Substitutions in a minibinder against an SCP2 domain-containing protein

The target is an SCP2 domain-containing protein from Alphaproteobacteria.

Target sequence: MVDDILEELRNRSGDLRSLNASVRFLLGQEGEVIRVDGRASPISITREDGDSDCTIRISPENLQKLINGKLNPMLAFTMGKLKVEGSMGVAMKLAQLLDD

Starting binder sequence: SYVDYDELFALVRRVAKKHGINLIILDNGIFRLFSSDGSMTERTDKDEAFAFARENRAAIFVLGGSTLPLDDGVLYFQKHSAEKLLRRIKKLE

A model of the two together, with the target as the first chain:
């Protein structure tokens, strides 16, 4: 599942070109990570963990729904389906870039 | 295009109640605090609105030319048009 999510996020990399920040997704309870480095050229989307401007704690299932446009980011946040640590401005920008 | 704010806020109240969520709209210096029970309260004091946002996980939508400094623990969307907000909220109806 995480590898599928990684590929789906990489397929959205064109939408993320202006992120100019780093975000790590902590996926579920097993400590799996997807890290997006929007400062890299081309944008880096890997499973390697690292220091990031923003950490988003979310289940793999909900992240997949966000990437596919099946879960509204504002609704996910307000319902507690994701938690944001670090820069809320970066989280906000990521949400806007993924909003179709 | 022009958005009827009375209709927008009525929709927001319904959506907040339907989903059991809280949210805030800042427009023209007024924070409108929409509660999960379908009620709405107005505040002009930023600190009161931010306290509500933190306690209730309410995202803040900043409409028009209003600005709001970044604050950790509060999620908000600046420079949001009323039209874009209406589209987002309608998807939740």
């Amino acid at each position: 599942m995480v590898d599928d999510i990684l590929e789906e996020l990489r397929n959205r990399s064109g939408d993320l070109r202006s992120l100019n920040a780093s975000v790590r997704f902590l996926l579920g309870q097993e400590g799996e990570v997807i890290r997006v480095d929007g400062r890299a050229s081309p944008i880096s989307i890997t499973r390697e963990d690292g220091d990031s401007d923003c950490t988003i704690r979310i289940s793999p299932e909900n992240l997949q729904k966000l990437i596919n446009g099946k879960l509204n980011p504002m609704l996910a946040f307000t319902m507690g389906k994701l938690k944001v640590e670090g820069s809320m401005g970066v989280a906000m920008k990521l949400a806007q870039l993924l909003d179709d | 295009s022009y958005v009827d704010y009375d209709e927008l806020f009525a929709l927001v109240r319904r959506v907040a109640k339907k989903h059991g969520i809280n949210l805030i709209i800042l427009d023209n210096g007024i924070f409108r605090l929409f509660s999960s029970d379908g009620s709405m309260t107005e505040r002009t004091d930023k600190d009161e609105a931010f306290a509500f946002a933190r306690e209730n996980r309410a995202a803040i939508f900043v409409l028009g030319g209003s600005t709001l400094p970044l604050d950790d623990g509060v999620l908000y969307f600046q420079k949001h048009s009323a039209e874009k907000l209406l589209r987002r909220i309608k998807k939740l109806e």

All structures and effects on binding described here are computed predictions, not measurements.

Introducing Tyr76Trp into the binder greatly increases its predicted affinity for the target. The starting binder cannot be placed on the target with confidence. In the new design, Trp76, on the fifth strand, lies against target Pro73, Met74, Phe77, Leu82, Val84, Met88, Ala91, Met92 and Ala95. These residues are all nonpolar, and the broad indole ring probably covers them better than the smaller, hydroxyl-bearing ring of tyrosine. This design becomes the parent sequence, on which further substitutions are made.

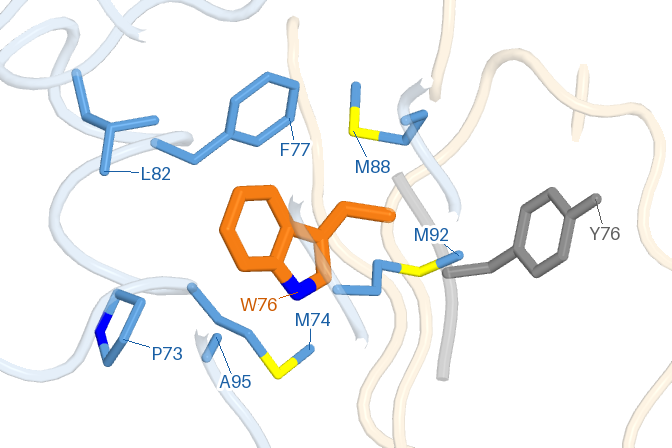
Tyr76Trp, with the old side chain in gray, the new one in orange, and target Pro73, Met74, Phe77, Leu82, Met88, Met92 and Ala95 in blue. Only one of the repeated predictions is pictured each time, with dashes for its possible hydrogen bonds; only those that persist from model to model count as bonds in the text.

Against the target, Leu26Tyr is predicted to make a worse binder. Position 26, on the first strand, has no consistent contact with the target as either residue. Binder Ile89 gains a contact with target Leu75, which does not explain the decline. The parent sequence keeps Leu26.

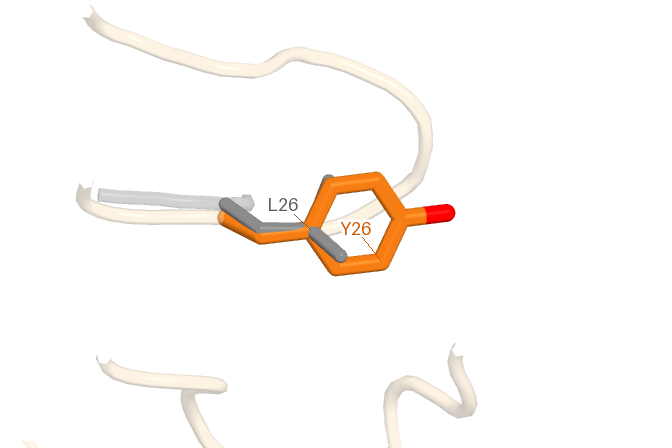
Leu26Tyr, with no target residue near enough to be drawn.

Under Leu75Phe, Trp76Tyr and Arg88Lys together, the modelled affinity moves sharply downward. Binder Leu75, in a loop, only grazes the target, whereas Phe75 lies against target Met74, Phe77, Met88, Ala91 and Met92. Tyr76, however, retains only target Met92 from the tryptophan's patch. On the third helix, Lys88 still meets target Asn72 but lacks the arginine's salt bridge to Asp99. Binder Phe77 gains contacts, and binder Gln78 leaves target Met74. Neighboring rings seem unable to stand in for Trp76, although the three effects cannot be separated. None of the substitutions is kept.

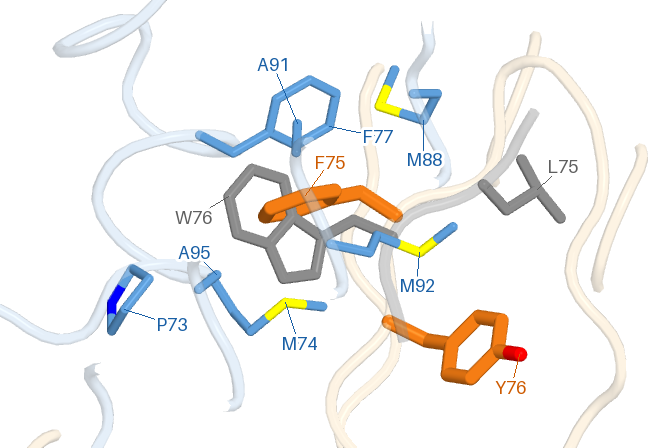
Trp76Tyr and Leu75Phe, with the old binder laid onto the new pose, near target residues including Met74, Phe77, Met88 and Met92.

Introducing Ile21Val decreases the binder's predicted affinity. Both side chains reach from a loop to target Thr78 and Met79. Valine is shorter by one carbon and may cover the same partners less snugly. Ile21 stays.

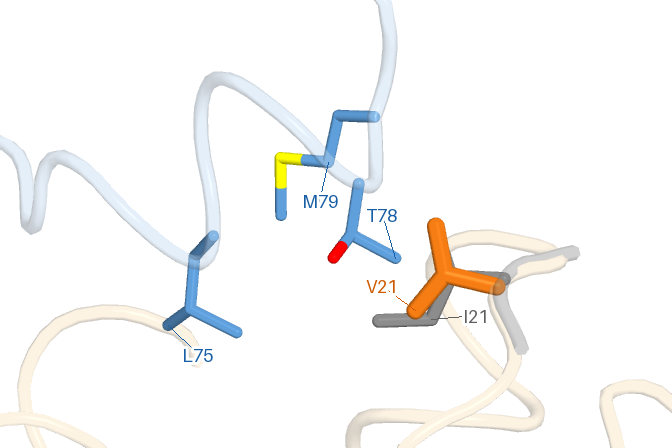
Ile21Val beside target Leu75, Thr78 and Met79.

Arg57Glu makes for a much worse binder in the prediction. Arg57, in a loop, rests against target Phe77 and Thr78, forms a hydrogen bond to the backbone of Phe77, and bonds to Thr78 through its own backbone. With glutamate, no reliable arrangement of the complex emerges. The shorter, negatively charged side chain cannot donate a hydrogen bond as arginine does, which may remove an anchor. The parent sequence is retained.

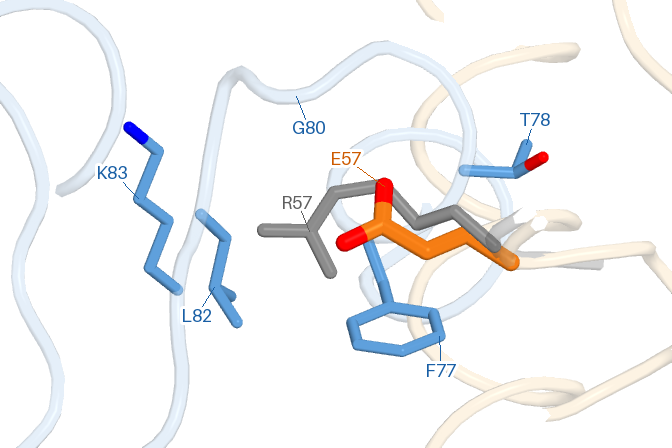
Arg57Glu, laid onto the earlier design's pose, with target Phe77, Thr78, Gly80, Leu82 and Lys83.

Under Ile21Pro, Val74Glu and Arg88Phe, the computed affinity falls steeply. Pro21 still meets target Thr78 and Met79, and loop position 74 only brushes target Met88 before and after. Phe88 stays against target Asn72 but cannot form the salt bridge to Asp99. Elsewhere, binder Ile89 gains target Leu75 and binder Leu92 loses target Met79. A loop constrained by proline or a charge near the nonpolar patch could each be costly, but this design isolates neither, and it is set aside.

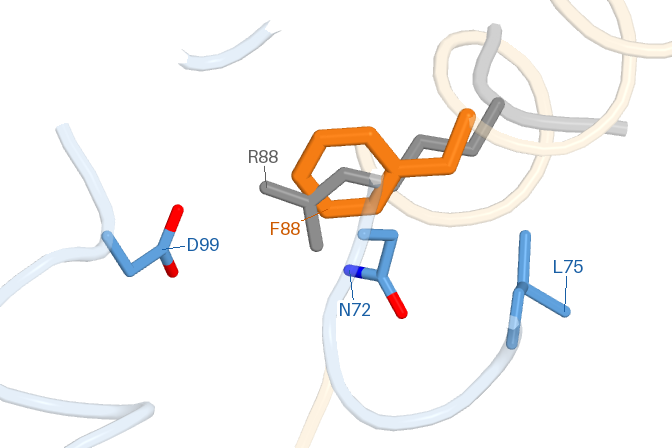
Arg88Phe with target Asn72, Leu75 and Asp99.

Introducing Asp27Arg increases the binder's expected affinity. This first-strand position has no persistent target contact with either charge, and binder Leu92 loses its contact with target Leu75, so the contacts do not account for the gain. An effect on the binder's own fold or overall charge is possible. Arg27 joins Trp76 in the parent sequence.

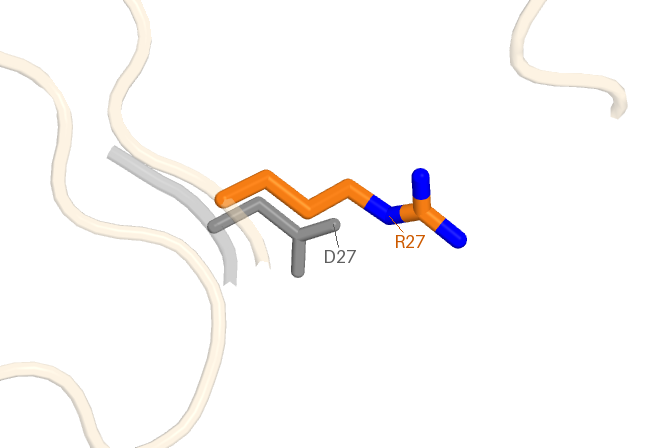
Asp27Arg, with no target residue close enough to show.

Against the target, Lys79Arg makes for a far worse predicted binder. The substitution preserves the positive charge, and neither residue engages the target steadily from this site on the fifth strand. The adjacent Gln78, however, no longer rests against target Met92, while binder Leu92 regains target Leu75. The harm may be indirect, through a disturbance of the strand that carries Trp76 and Gln78. Lys79 is retained.

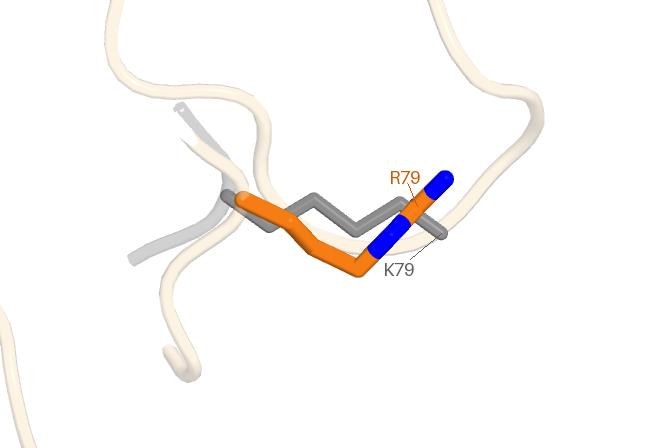
Lys79Arg, with no target residue within drawing distance.

Under Ser39Thr, the predicted affinity moves far downward. Position 39, on the third strand, makes no lasting target contact in either form. Even so, binder Trp76 loses target Leu82 and Val84, and binder Phe61 loses target Leu75, while binder His19 and Leu23 pick up target Leu75 and Met74, respectively. The branched threonine may alter the binder's packing enough to shift how it sits, though the link is uncertain. Ser39 stays.

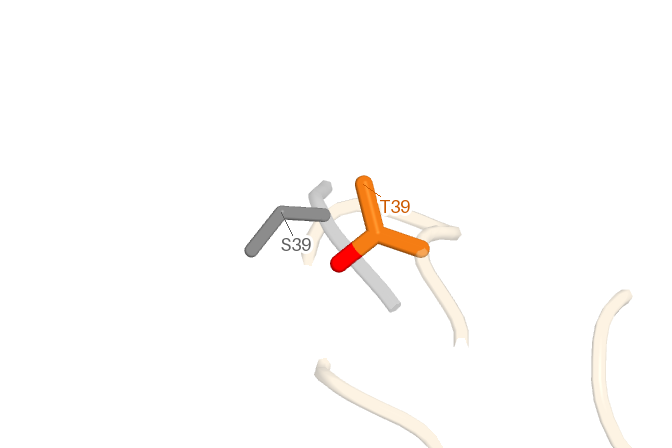
Ser39Thr, with no target residue near enough to appear.

Introducing Trp76Phe, His80Phe and Lys84Ala greatly decreases the modelled affinity. In the parent sequence, His80 in a loop lightly touches target Asn72 and Met74, and Lys84 on the third helix brushes target Asp99 and Asp100. The new design has no dependable placement. Shrinking the ring at position 76 is a likely cause, given its extensive contacts, but the loss of two polar side chains may contribute. The parent sequence is unchanged.

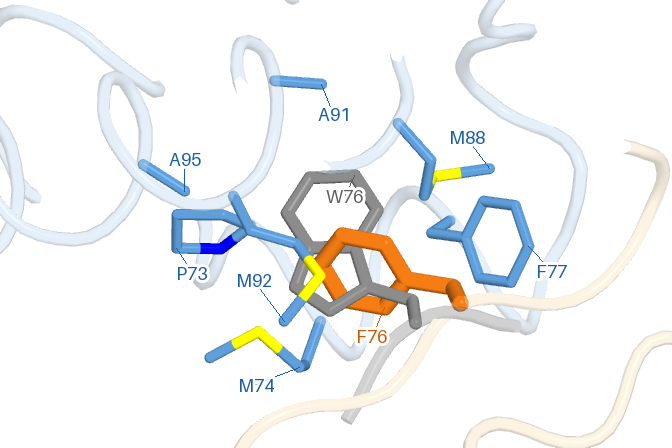
Trp76Phe among target residues including Pro73, Met74, Phe77, Met88 and Met92.

Together, Arg57Met, Leu75Gly and Ile89Lys are expected to make a much worse binder. Beforehand, Arg57 engages target Phe77 and Thr78, binder Leu75 grazes target Met88 and Met92, and Ile89 on the third helix rests on the target's own Leu75. Afterward, the complex cannot be modelled with confidence. Methionine removes a side-chain hydrogen bond donor, glycine loosens a loop, and lysine brings charge to a nonpolar contact. Any of these could matter, and none is carried forward.

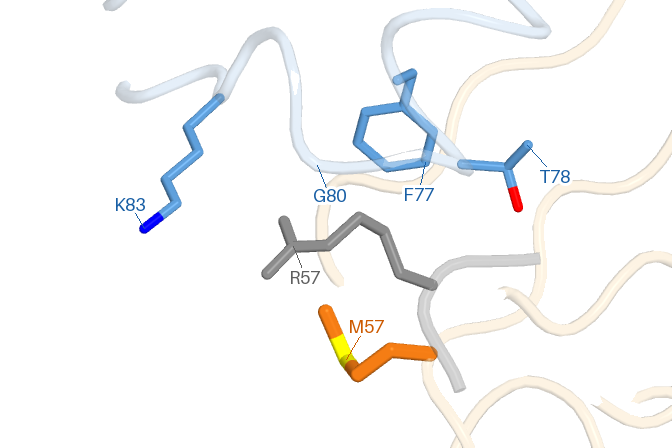
Arg57Met, laid onto the earlier design's pose, with target Phe77, Thr78, Gly80 and Lys83.

Under Arg57Leu alone, the computed affinity drops sharply. Where arginine lay against target Phe77 and made a backbone hydrogen bond to target Thr78, leucine leaves the binder without a well-defined position. Since glutamate is also poorly tolerated here, the site seems to need more than a nonpolar surface or a charge of any kind, perhaps arginine's reach and its positive, hydrogen-bonding tip. Arg57 is kept.

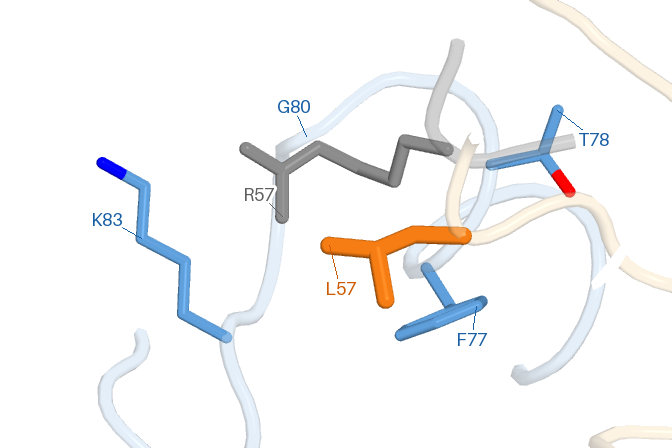
Arg57Leu with target Phe77, Thr78, Gly80 and Lys83.

Introducing Gln78Met greatly lowers the predicted affinity. Gln78, on the fifth strand, contacts target Met74 and Met92 and forms a hydrogen bond to the backbone of Met92. Methionine keeps Met74 but trades Met92 for target Ala95, Gln96 and Asp99. Binder Phe77 and Leu92 also gain contacts, with target Met92 and Leu75, respectively. The added packing apparently cannot replace a directional hydrogen bond that may hold the strand in place. Gln78 remains.

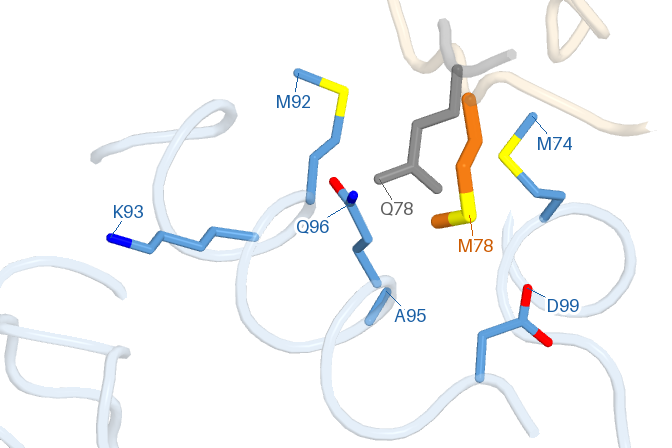
Gln78Met with target Met74, Met92, Lys93, Ala95, Gln96 and Asp99.

Against the target, Trp76Phe, Lys84Ser and Arg88Lys make for a far worse binder as modelled. Phe76 keeps much of the nonpolar patch but loses target Pro73, Leu82 and Val84. Ser84 only skims target Asp99, while Lys88 preserves both the contact with target Asn72 and the salt bridge to Asp99. Binder Gln78 loses its packing and hydrogen bond with target Met92, and binder Leu92 regains target Leu75. The smaller ring and the loosened Gln78 are plausible causes, though no substitution is tested alone. The design is not kept.

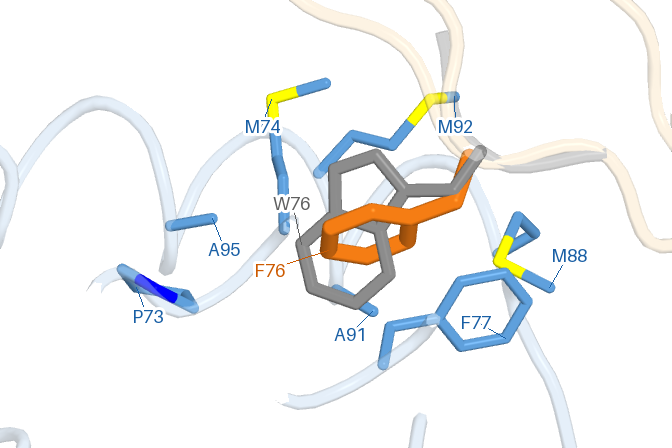
Trp76Phe with target Pro73, Met74, Phe77, Met88, Ala91, Met92 and Ala95.

Under Thr67Asn, Phe77Ile and Arg88Glu, the predicted affinity moves upward. Loop position 67 has no regular target contact before or after. On the fifth strand, binder Phe77 grazes target Met74 and Met92, and Ile77 grazes only Met92. Glu88 stays against target Asn72 but gives up the salt bridge to Asp99, and binder Trp76 loses target Val84. These changes do not explain the gain, and no one substitution can be credited. They do suggest that the salt bridge from position 88 is dispensable, perhaps because binder Lys84 pairs with Asp99 in this design. All three substitutions enter the parent sequence.

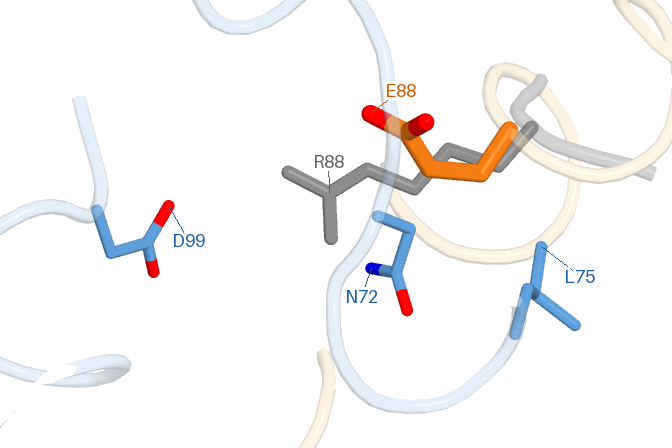
Arg88Glu with target Asn72, Leu75 and Asp99.

Introducing Arg57Asp, Trp76Tyr and Glu88Leu greatly decreases the expected affinity. In the parent sequence, Arg57 lies against target Phe77 and now bonds to the backbone of target Leu82, Trp76 covers the nonpolar patch, and Glu88 meets target Asn72. The substituted binder finds no convincing placement. This agrees with the earlier results at positions 57 and 76, while the effect of Leu88 is unknown. The parent sequence stands.

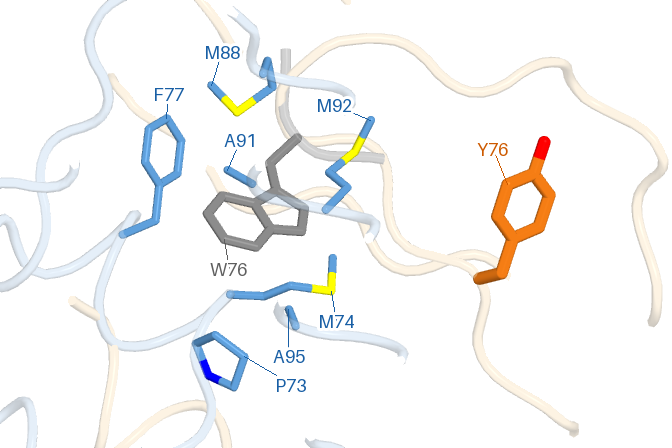
Trp76Tyr, laid onto the earlier design's pose, among target residues including Met74, Phe77, Met88 and Met92.

The best design overall carries Asp27Arg, Thr67Asn, Tyr76Trp, Phe77Ile and Arg88Glu. It is predicted to bind far better than the starting sequence, and its interface is modelled with confidence.

Final binder sequence: SYVDYDELFALVRRVAKKHGINLIILRNGIFRLFSSDGSMTERTDKDEAFAFARENRAAIFVLGGSNLPLDDGVLWIQKHSAEKLLREIKKLE

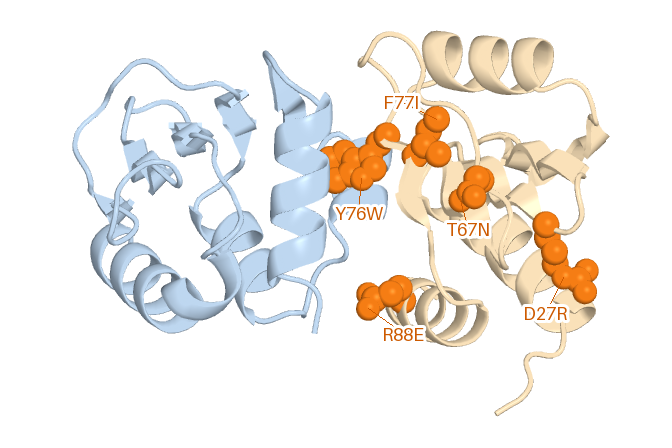
The whole final complex, with the target in pale blue, the binder in pale orange, and side chains that differ from the start as orange spheres.

For this target, the predictions favor above all a tryptophan at binder position 76, covering target Pro73, Met74, Phe77, Met88, Ala91, Met92 and Ala95. They also favor polar side chains that both pack against the target and bond to its backbone: arginine at 57, beside target Phe77 and Leu82, and glutamine at 78, beside target Met92. Around these, binder His19, Ile21, Ala59, Phe61, Ile89 and Leu92 present a largely nonpolar surface to target Met74, Leu75, Thr78 and Met79, with isoleucine preferred to valine at 21. At the polar edge, binder His80 forms a hydrogen bond with target Asn72 and binder Lys84 pairs with target Asp99, while position 88 need not be positive.

The predictions disfavor smaller aromatic rings at 76, acidic or purely nonpolar residues at 57, and exchanging the hydrogen bond at 78 for methionine's packing. They also argue for care outside the contact surface, where arginine at 27 helps but Leu26Tyr and even the conservative Ser39Thr and Lys79Arg lower the predicted affinity.